Biochemist: How does a binder cover a greasy patch that is ringed with charges of both signs? That is the problem posed by this helical site on a DUF1330 domain-containing protein from Gammaproteobacteria.

The target sequence is: MTAYVVVDNEVKNQKEYQKYLKLITPTVHKYSGRYLIRAGKIIYHDSKWVPERLVVIAFDNESLASKWVNSEELSHIHAMRRKYSKSRLIIIEGVTDSITGE

The starting minibinder, 77 residues long, is: SEKEVAEALLNILEEIVKDFTEEEFLDFQEFLEKQFLKLLERVYGDDREIKQELHEKFQAFLGELFIRYVKRKKAAQ

The two are predicted to dock like this:
């Protein structure tokens, strides 16, 4: 079942955040992740939630997503994300059947 | 095979970067990506699909190199 990493980052230190992006991006591909949204322009909103930098990465399964988020090798890079931005990250399951929602 | 060539390159590059600072690693990574993109443009020109596919594979290669770099730096502490 496809798993998604959804990240909402409010950048606090632009220069150091750019270093984070350059280091983390190749690792997404190493773990077979696929960027579906990467700080895309918000076209419409009707609420107070207007994320600055929303990222959605698809992984073939939860195990790959969890390895990317939780690996010891990447822990200091994920720490850079948390240090240089106000960051909210979740791993969430995709739909099984878009008609039934299962 | 492609996997054997990639592994041999990773072994060489891992030794080159083992004593780099993270800033030096970033500079080296950007240099490699720039050269790879120049090569893709020269060889594949207007074929956007193959260029994107190969660029993504190269990104995965760079990600593996970084993981090896981090492992070596941690083991050396």

Structural biologist: All the structures and binding effects here are computed, and would need confirming by experiment. Binder helices 2 and 3 lay F25, L26, L62 and F66 over the patch around target L23 and P26. Around it, binder glutamates pair with target K19, K22 and K30, and binder lysines with target E72 and E73. Each variant is compared with the best design so far, the parent sequence.

Biochemist: Should E to D at position 56, with K to I at position 74, be considered a gain-of-binding variant?

Structural biologist: No, it is predicted to be neutral, so the parent sequence stays. Either acid at position 56 only grazes target H29. Binder K74 forms a salt bridge with target E72, whereas isoleucine finds no lasting partner, which suggests that this bridge is dispensable.

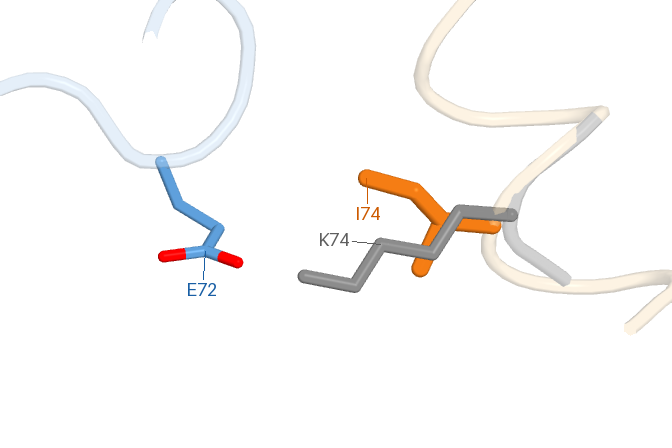
K to I at binder position 74 is shown near target E72, with the old side chain gray, the new one orange and the target blue. The close-ups each come from a single predicted structure, whose polar contacts are dashed; a bond that most other predictions lack is treated as absent in the text.

Biochemist: Would F to H at position 25, with Q to R at position 59, bind better or worse?

Structural biologist: Far worse, by prediction. Binder F25 normally rests on target L23, and Q59 on target P26 and H29. The variant has no reliable placement. Added polarity and charge may suit those surfaces poorly, but I can't separate the mutations.

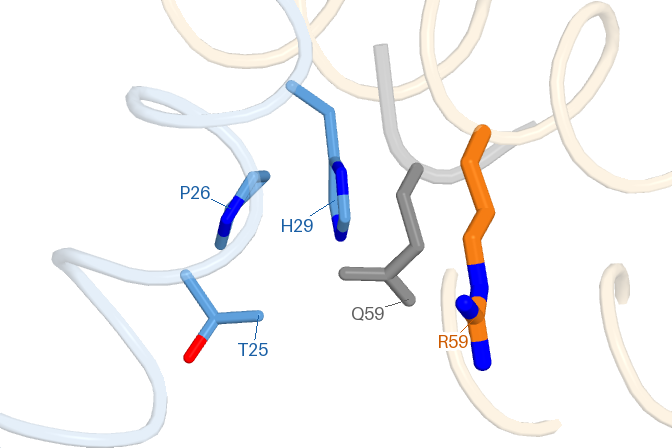
Q to R at binder position 59 is shown with target T25, P26 and H29.

Biochemist: What happens with E to H at position 56 and A to Y at position 60?

Structural biologist: Predicted binding drops sharply. Binder A60 sits against target H29, which E56 just brushes. The new contacts are uncertain, though a tyrosine ring may not fit where a methyl group does.

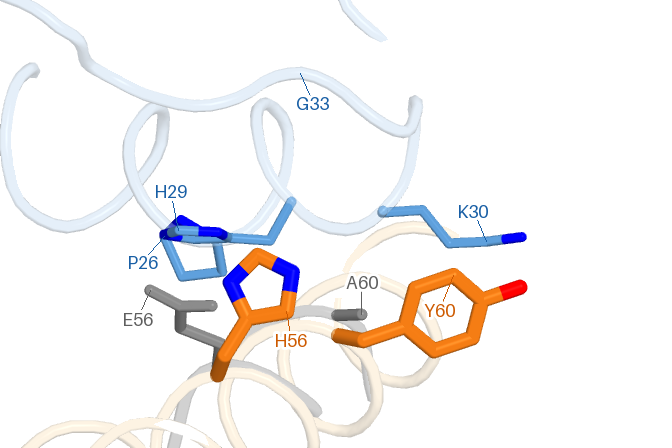
A to Y at binder position 60 and E to H at position 56 appear with target P26, H29 and K30.

Biochemist: Does L to F at position 62, with K to Q at position 71, gain binding?

Structural biologist: No, a large loss is expected. Binder L62 contacts target P26, and K71 pairs with target E73. Glutamine gives up the charge and phenylalanine may crowd the proline, but without a dependable structure either could be responsible.

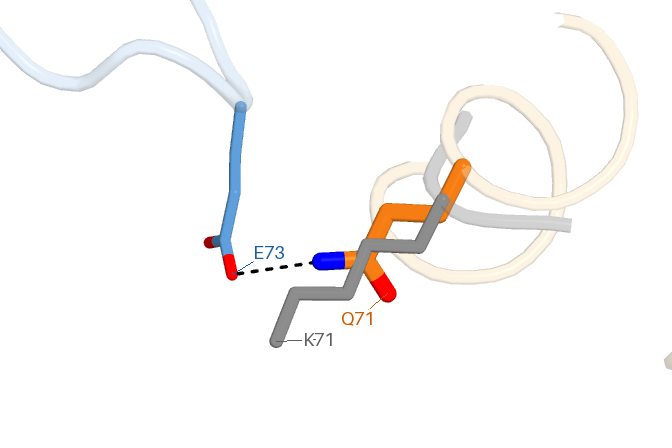
K to Q at binder position 71 is shown beside target E73.

Biochemist: Is E to R at position 30 better or worse than the parent sequence?

Structural biologist: Much worse in the predictions. Binder E30 lies along target K22 and forms a salt bridge with it. Where arginine would sit is unclear, but reversing the charge probably turns attraction into repulsion.

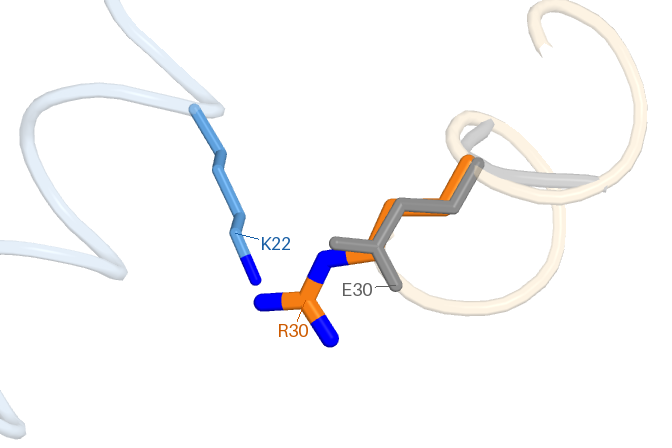
E to R at binder position 30 is overlaid on the parent sequence's pose, beside target K22.

Biochemist: Suppose I introduce E to Y at position 22. What happens to binding?

Structural biologist: It is computed to fall steeply. Binder E22 touches target L23 and hydrogen bonds to target H76. Tyrosine keeps a hydrogen bond and leans on H76, but leaves L23, while binder F66 loses target L74. The ring may disturb the surrounding packing.

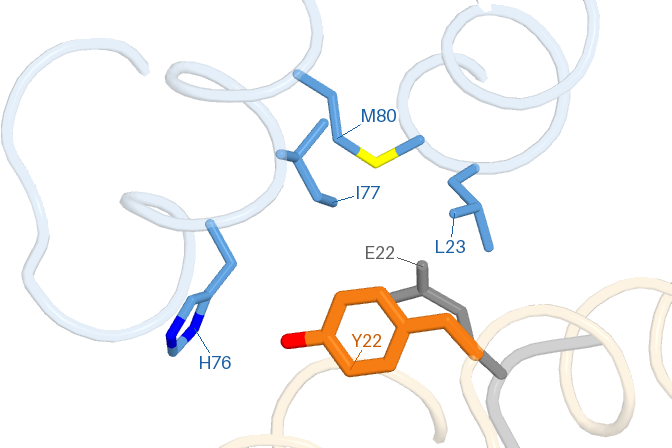
E to Y at binder position 22 is shown with target L23, H76, I77 and M80.

Biochemist: Should E to Y at position 64 count as a gain?

Structural biologist: No, modelled binding is far weaker. Binder E64 makes both close contact and a salt bridge with target K30. The variant's arrangement is unresolved, but tyrosine is neutral, so the missing charge is a likely cause.

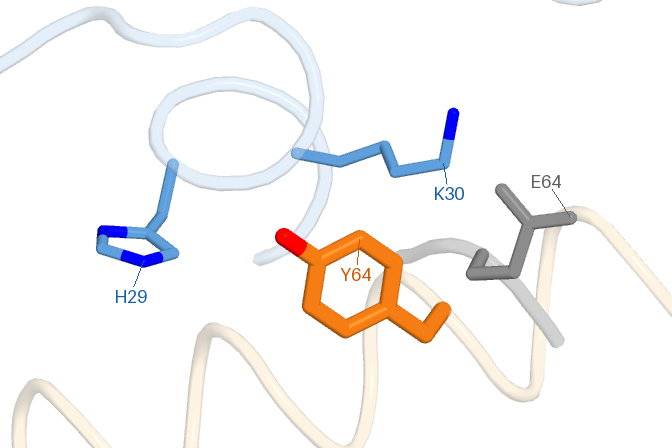
E to Y at binder position 64 appears with target H29 and K30.

Biochemist: Would E to K at position 23, with F to M at position 66, bind better or worse?

Structural biologist: Far worse, the predictions say. Binder E23 pairs with target K19, and F66 reaches target L23, L74, H76 and I77. No clear complex emerges for the variant. Repulsion between lysines is plausible, though methionine could contribute too.

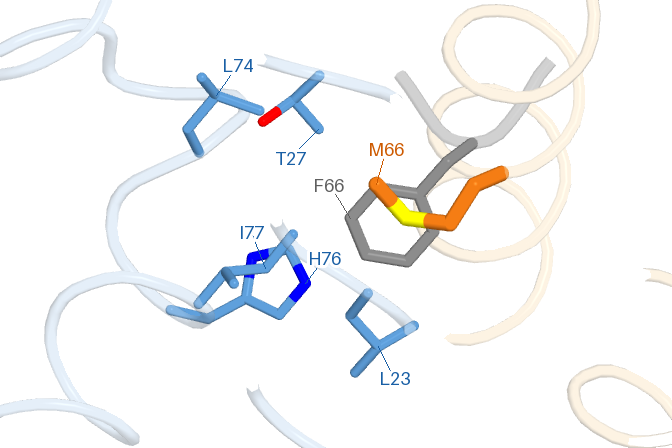
F to M at binder position 66 is shown among target L23, T27, L74, H76 and I77.

Biochemist: What does F to Y at position 25 do?

Structural biologist: Predicted binding stays put, and the mutation isn't kept. Both rings rest on target L23, so the hydroxyl seems tolerated. Binder Q59 loses target P26, and binder F66 and V70 lose target H76, at no evident net cost.

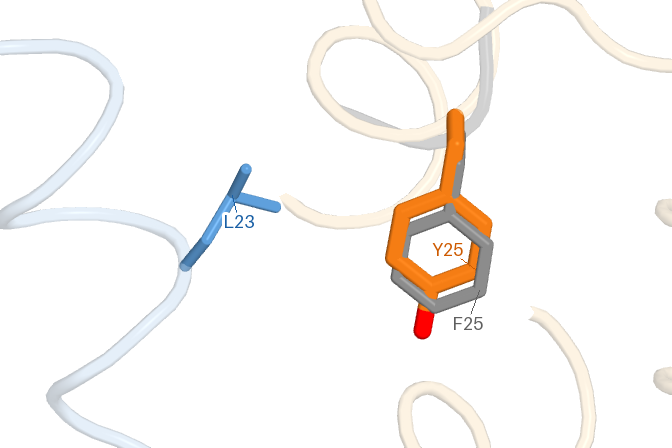
F to Y at binder position 25 is shown beside target L23.

Biochemist: Is L to I at position 26, with Q to R at position 29, a gain-of-binding variant?

Structural biologist: No, it is expected to lose heavily. Binder L26 nestles among target K19, K22 and L23, while Q29 hydrogen bonds to the backbone of that K22. The new geometry is uncertain. Arginine might be unwelcome near those lysines, but this pair doesn't isolate it.

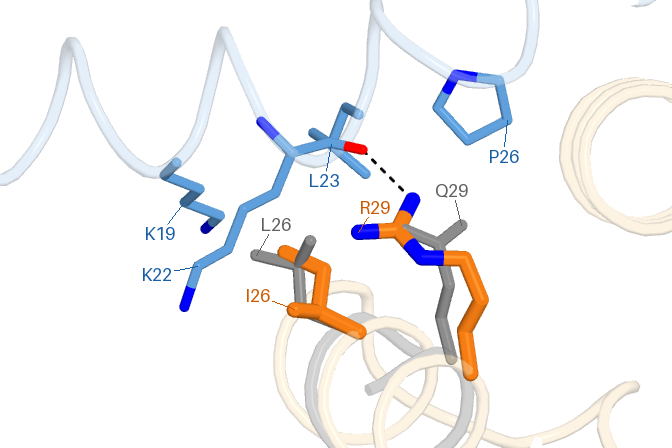
L to I at binder position 26 and Q to R at position 29 appear with target K19, K22, L23 and P26.

Biochemist: How does F to V at position 25, with E to D at position 30, compare with the parent sequence?

Structural biologist: Its computed binding is far worse. Binder F25 reaches target L23, and E30 reaches target K22. Both replacements are shorter and may fall short of those partners, although there is no trustworthy structure to show it.

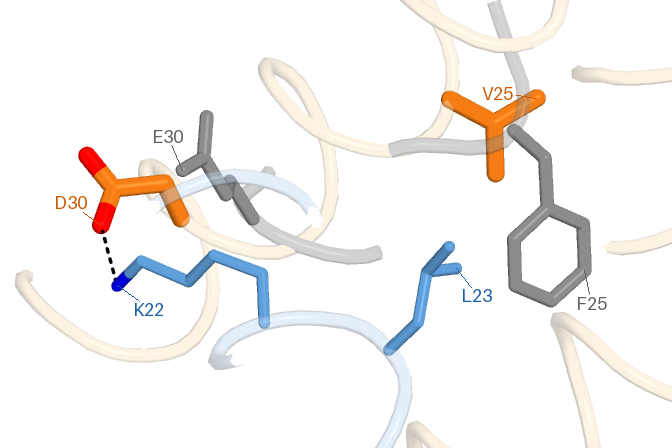
E to D at binder position 30 and F to V at position 25 are shown with target K22 and L23.

Biochemist: What if I combine Q to M at position 29 with E to D at position 30?

Structural biologist: Predicted binding decreases greatly, and the binder's placement is again unclear. Both original residues engage target K22. Methionine cannot donate glutamine's hydrogen bond, and aspartate keeps the charge with less reach. Both variants carrying aspartate here fare badly, hinting that length matters, but each has a second mutation.

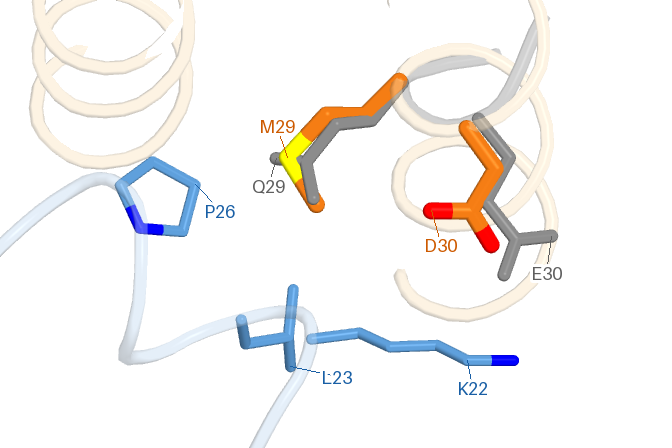
Q to M at binder position 29 and E to D at position 30 are overlaid on the parent sequence's pose, with target K22, L23 and P26.

Biochemist: Does F to I at position 25, with Q to M at position 59, gain binding?

Structural biologist: No, it is modelled to lose binding. Isoleucine doesn't hold the ring's contact with target L23. Methionine keeps target P26 and H29 and adds T25. Elsewhere, binder Q29 loses its backbone hydrogen bond and F66 loses target H76. I suspect the missing ring, though that is an inference.

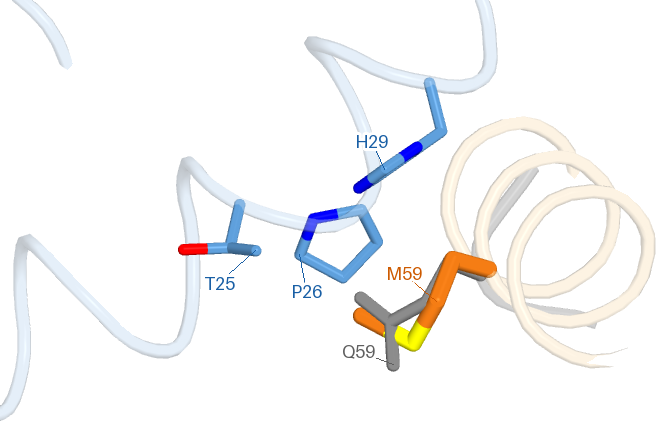
Q to M at binder position 59 is shown with target T25, P26 and H29.

Biochemist: Would E to Y at position 64, with F to N at position 66, be better or worse?

Structural biologist: Far worse by prediction, with no well-defined complex. The binder gives up its charged partner for target K30 and puts a polar amide where a ring meets target L23, L74 and I77. The tyrosine is very damaging alone, so we learn little about the asparagine.

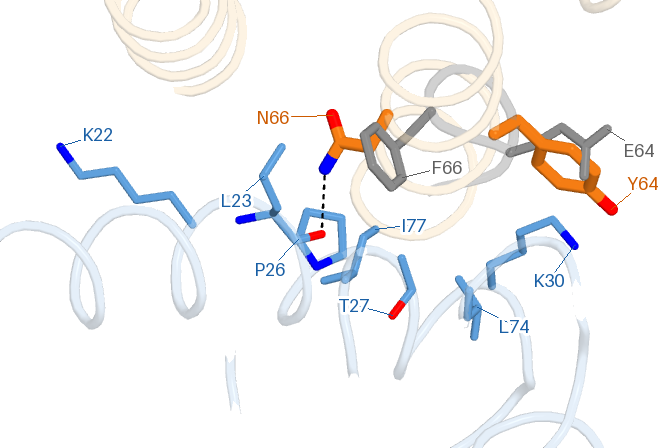
F to N at binder position 66 and E to Y at position 64 appear with target residues including L23, K30, L74 and I77.

Biochemist: What happens if I introduce L to I at position 26 and Q to M at position 59?

Structural biologist: Predicted binding increases, and this becomes the parent sequence. Isoleucine keeps leucine's contacts with target K19, K22 and L23, and methionine keeps glutamine's with target P26 and H29. Binder F66 loses target L74 and H76, and I67 loses target Y31, so the contacts don't explain the gain. Methionine may simply suit the proline and histidine rings better. Each mutation also appears in an earlier losing pair, which casts suspicion on their partners there, but neither earns sole credit here.

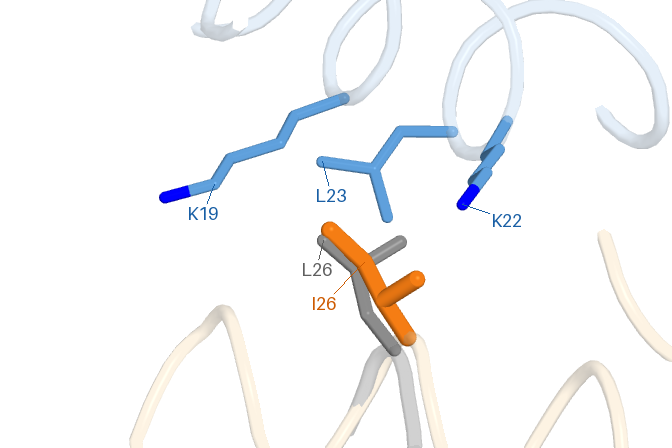
L to I at binder position 26 is shown with target K19, K22 and L23.

Biochemist: Should L to F at position 62, with E to W at position 64, be considered a gain?

Structural biologist: No, computed binding falls far below that of the new parent sequence. Phenylalanine only skims target P26, where leucine sits snugly. Tryptophan touches target K30 but cannot form the salt bridge. Binder K71 gains contact with target E73, while F25 loses target L23. Bulk seems a poor substitute for fit and charge.

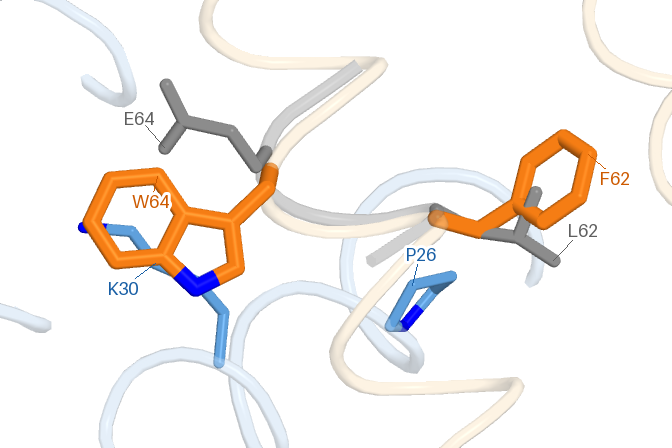
E to W at binder position 64 and L to F at position 62 are shown with target P26 and K30.

Biochemist: Would F to V at position 66 bind better or worse than the parent sequence?

Structural biologist: Better, according to the predictions, and it is carried forward. In the parent sequence, F66 contacts only target L23, whereas valine meets L23, P26 and T27. Binder V70 also gains target I77, so the smaller side chain may let the helix settle closer. The gain comes even though binder E22 loses its hydrogen bond to target H76 and approaches the like-charged target E16.

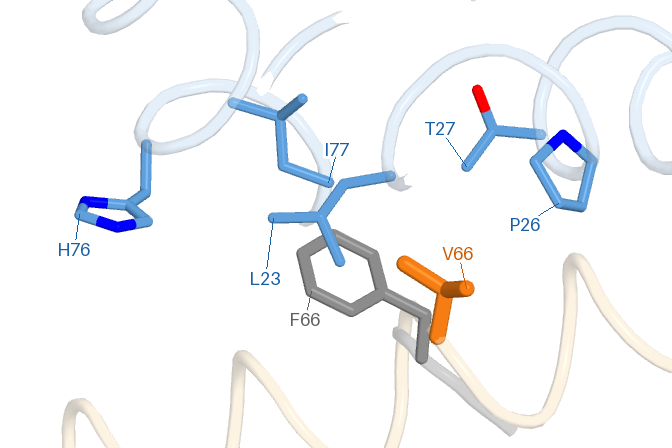
F to V at binder position 66 is shown with target L23, P26, T27, H76 and I77.

Biochemist: Which design is best overall?

Structural biologist: The one combining L to I at position 26, Q to M at position 59 and F to V at position 66. It is predicted to bind far better than the start, with a confidently modelled interface.

Its sequence is: SEKEVAEALLNILEEIVKDFTEEEFIDFQEFLEKQFLKLLERVYGDDREIKQELHEKFMAFLGELVIRYVKRKKAAQ

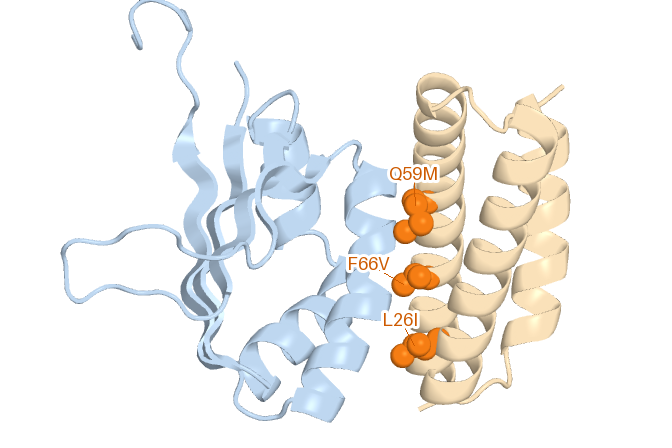
The whole final complex is shown with the target pale blue, the binder pale orange and the side chains that differ from the start as orange spheres.

Biochemist: So what does this target want from a binder?

Structural biologist: The predictions favor a closely fitted hydrophobic centre over target L23, P26 and T27. On the binder, that means compact valine at 66, an aromatic ring at 25, and isoleucine at 26 together with methionine at 59. Around the centre, they favor glutamates at 30 and 64, facing target K22 and K30, and glutamate over tyrosine at 22. Binder E23, Q29, A60 and L62 also look worth keeping, though that evidence comes from paired mutations, while the salt bridge from binder K74 seems optional.

They argue against placing positive charge opposite the target's lysines or trading those glutamates for aromatics. Less certainly, they disfavor shortening the side chains at binder positions 25 and 30, or adding bulk at 60 and 62.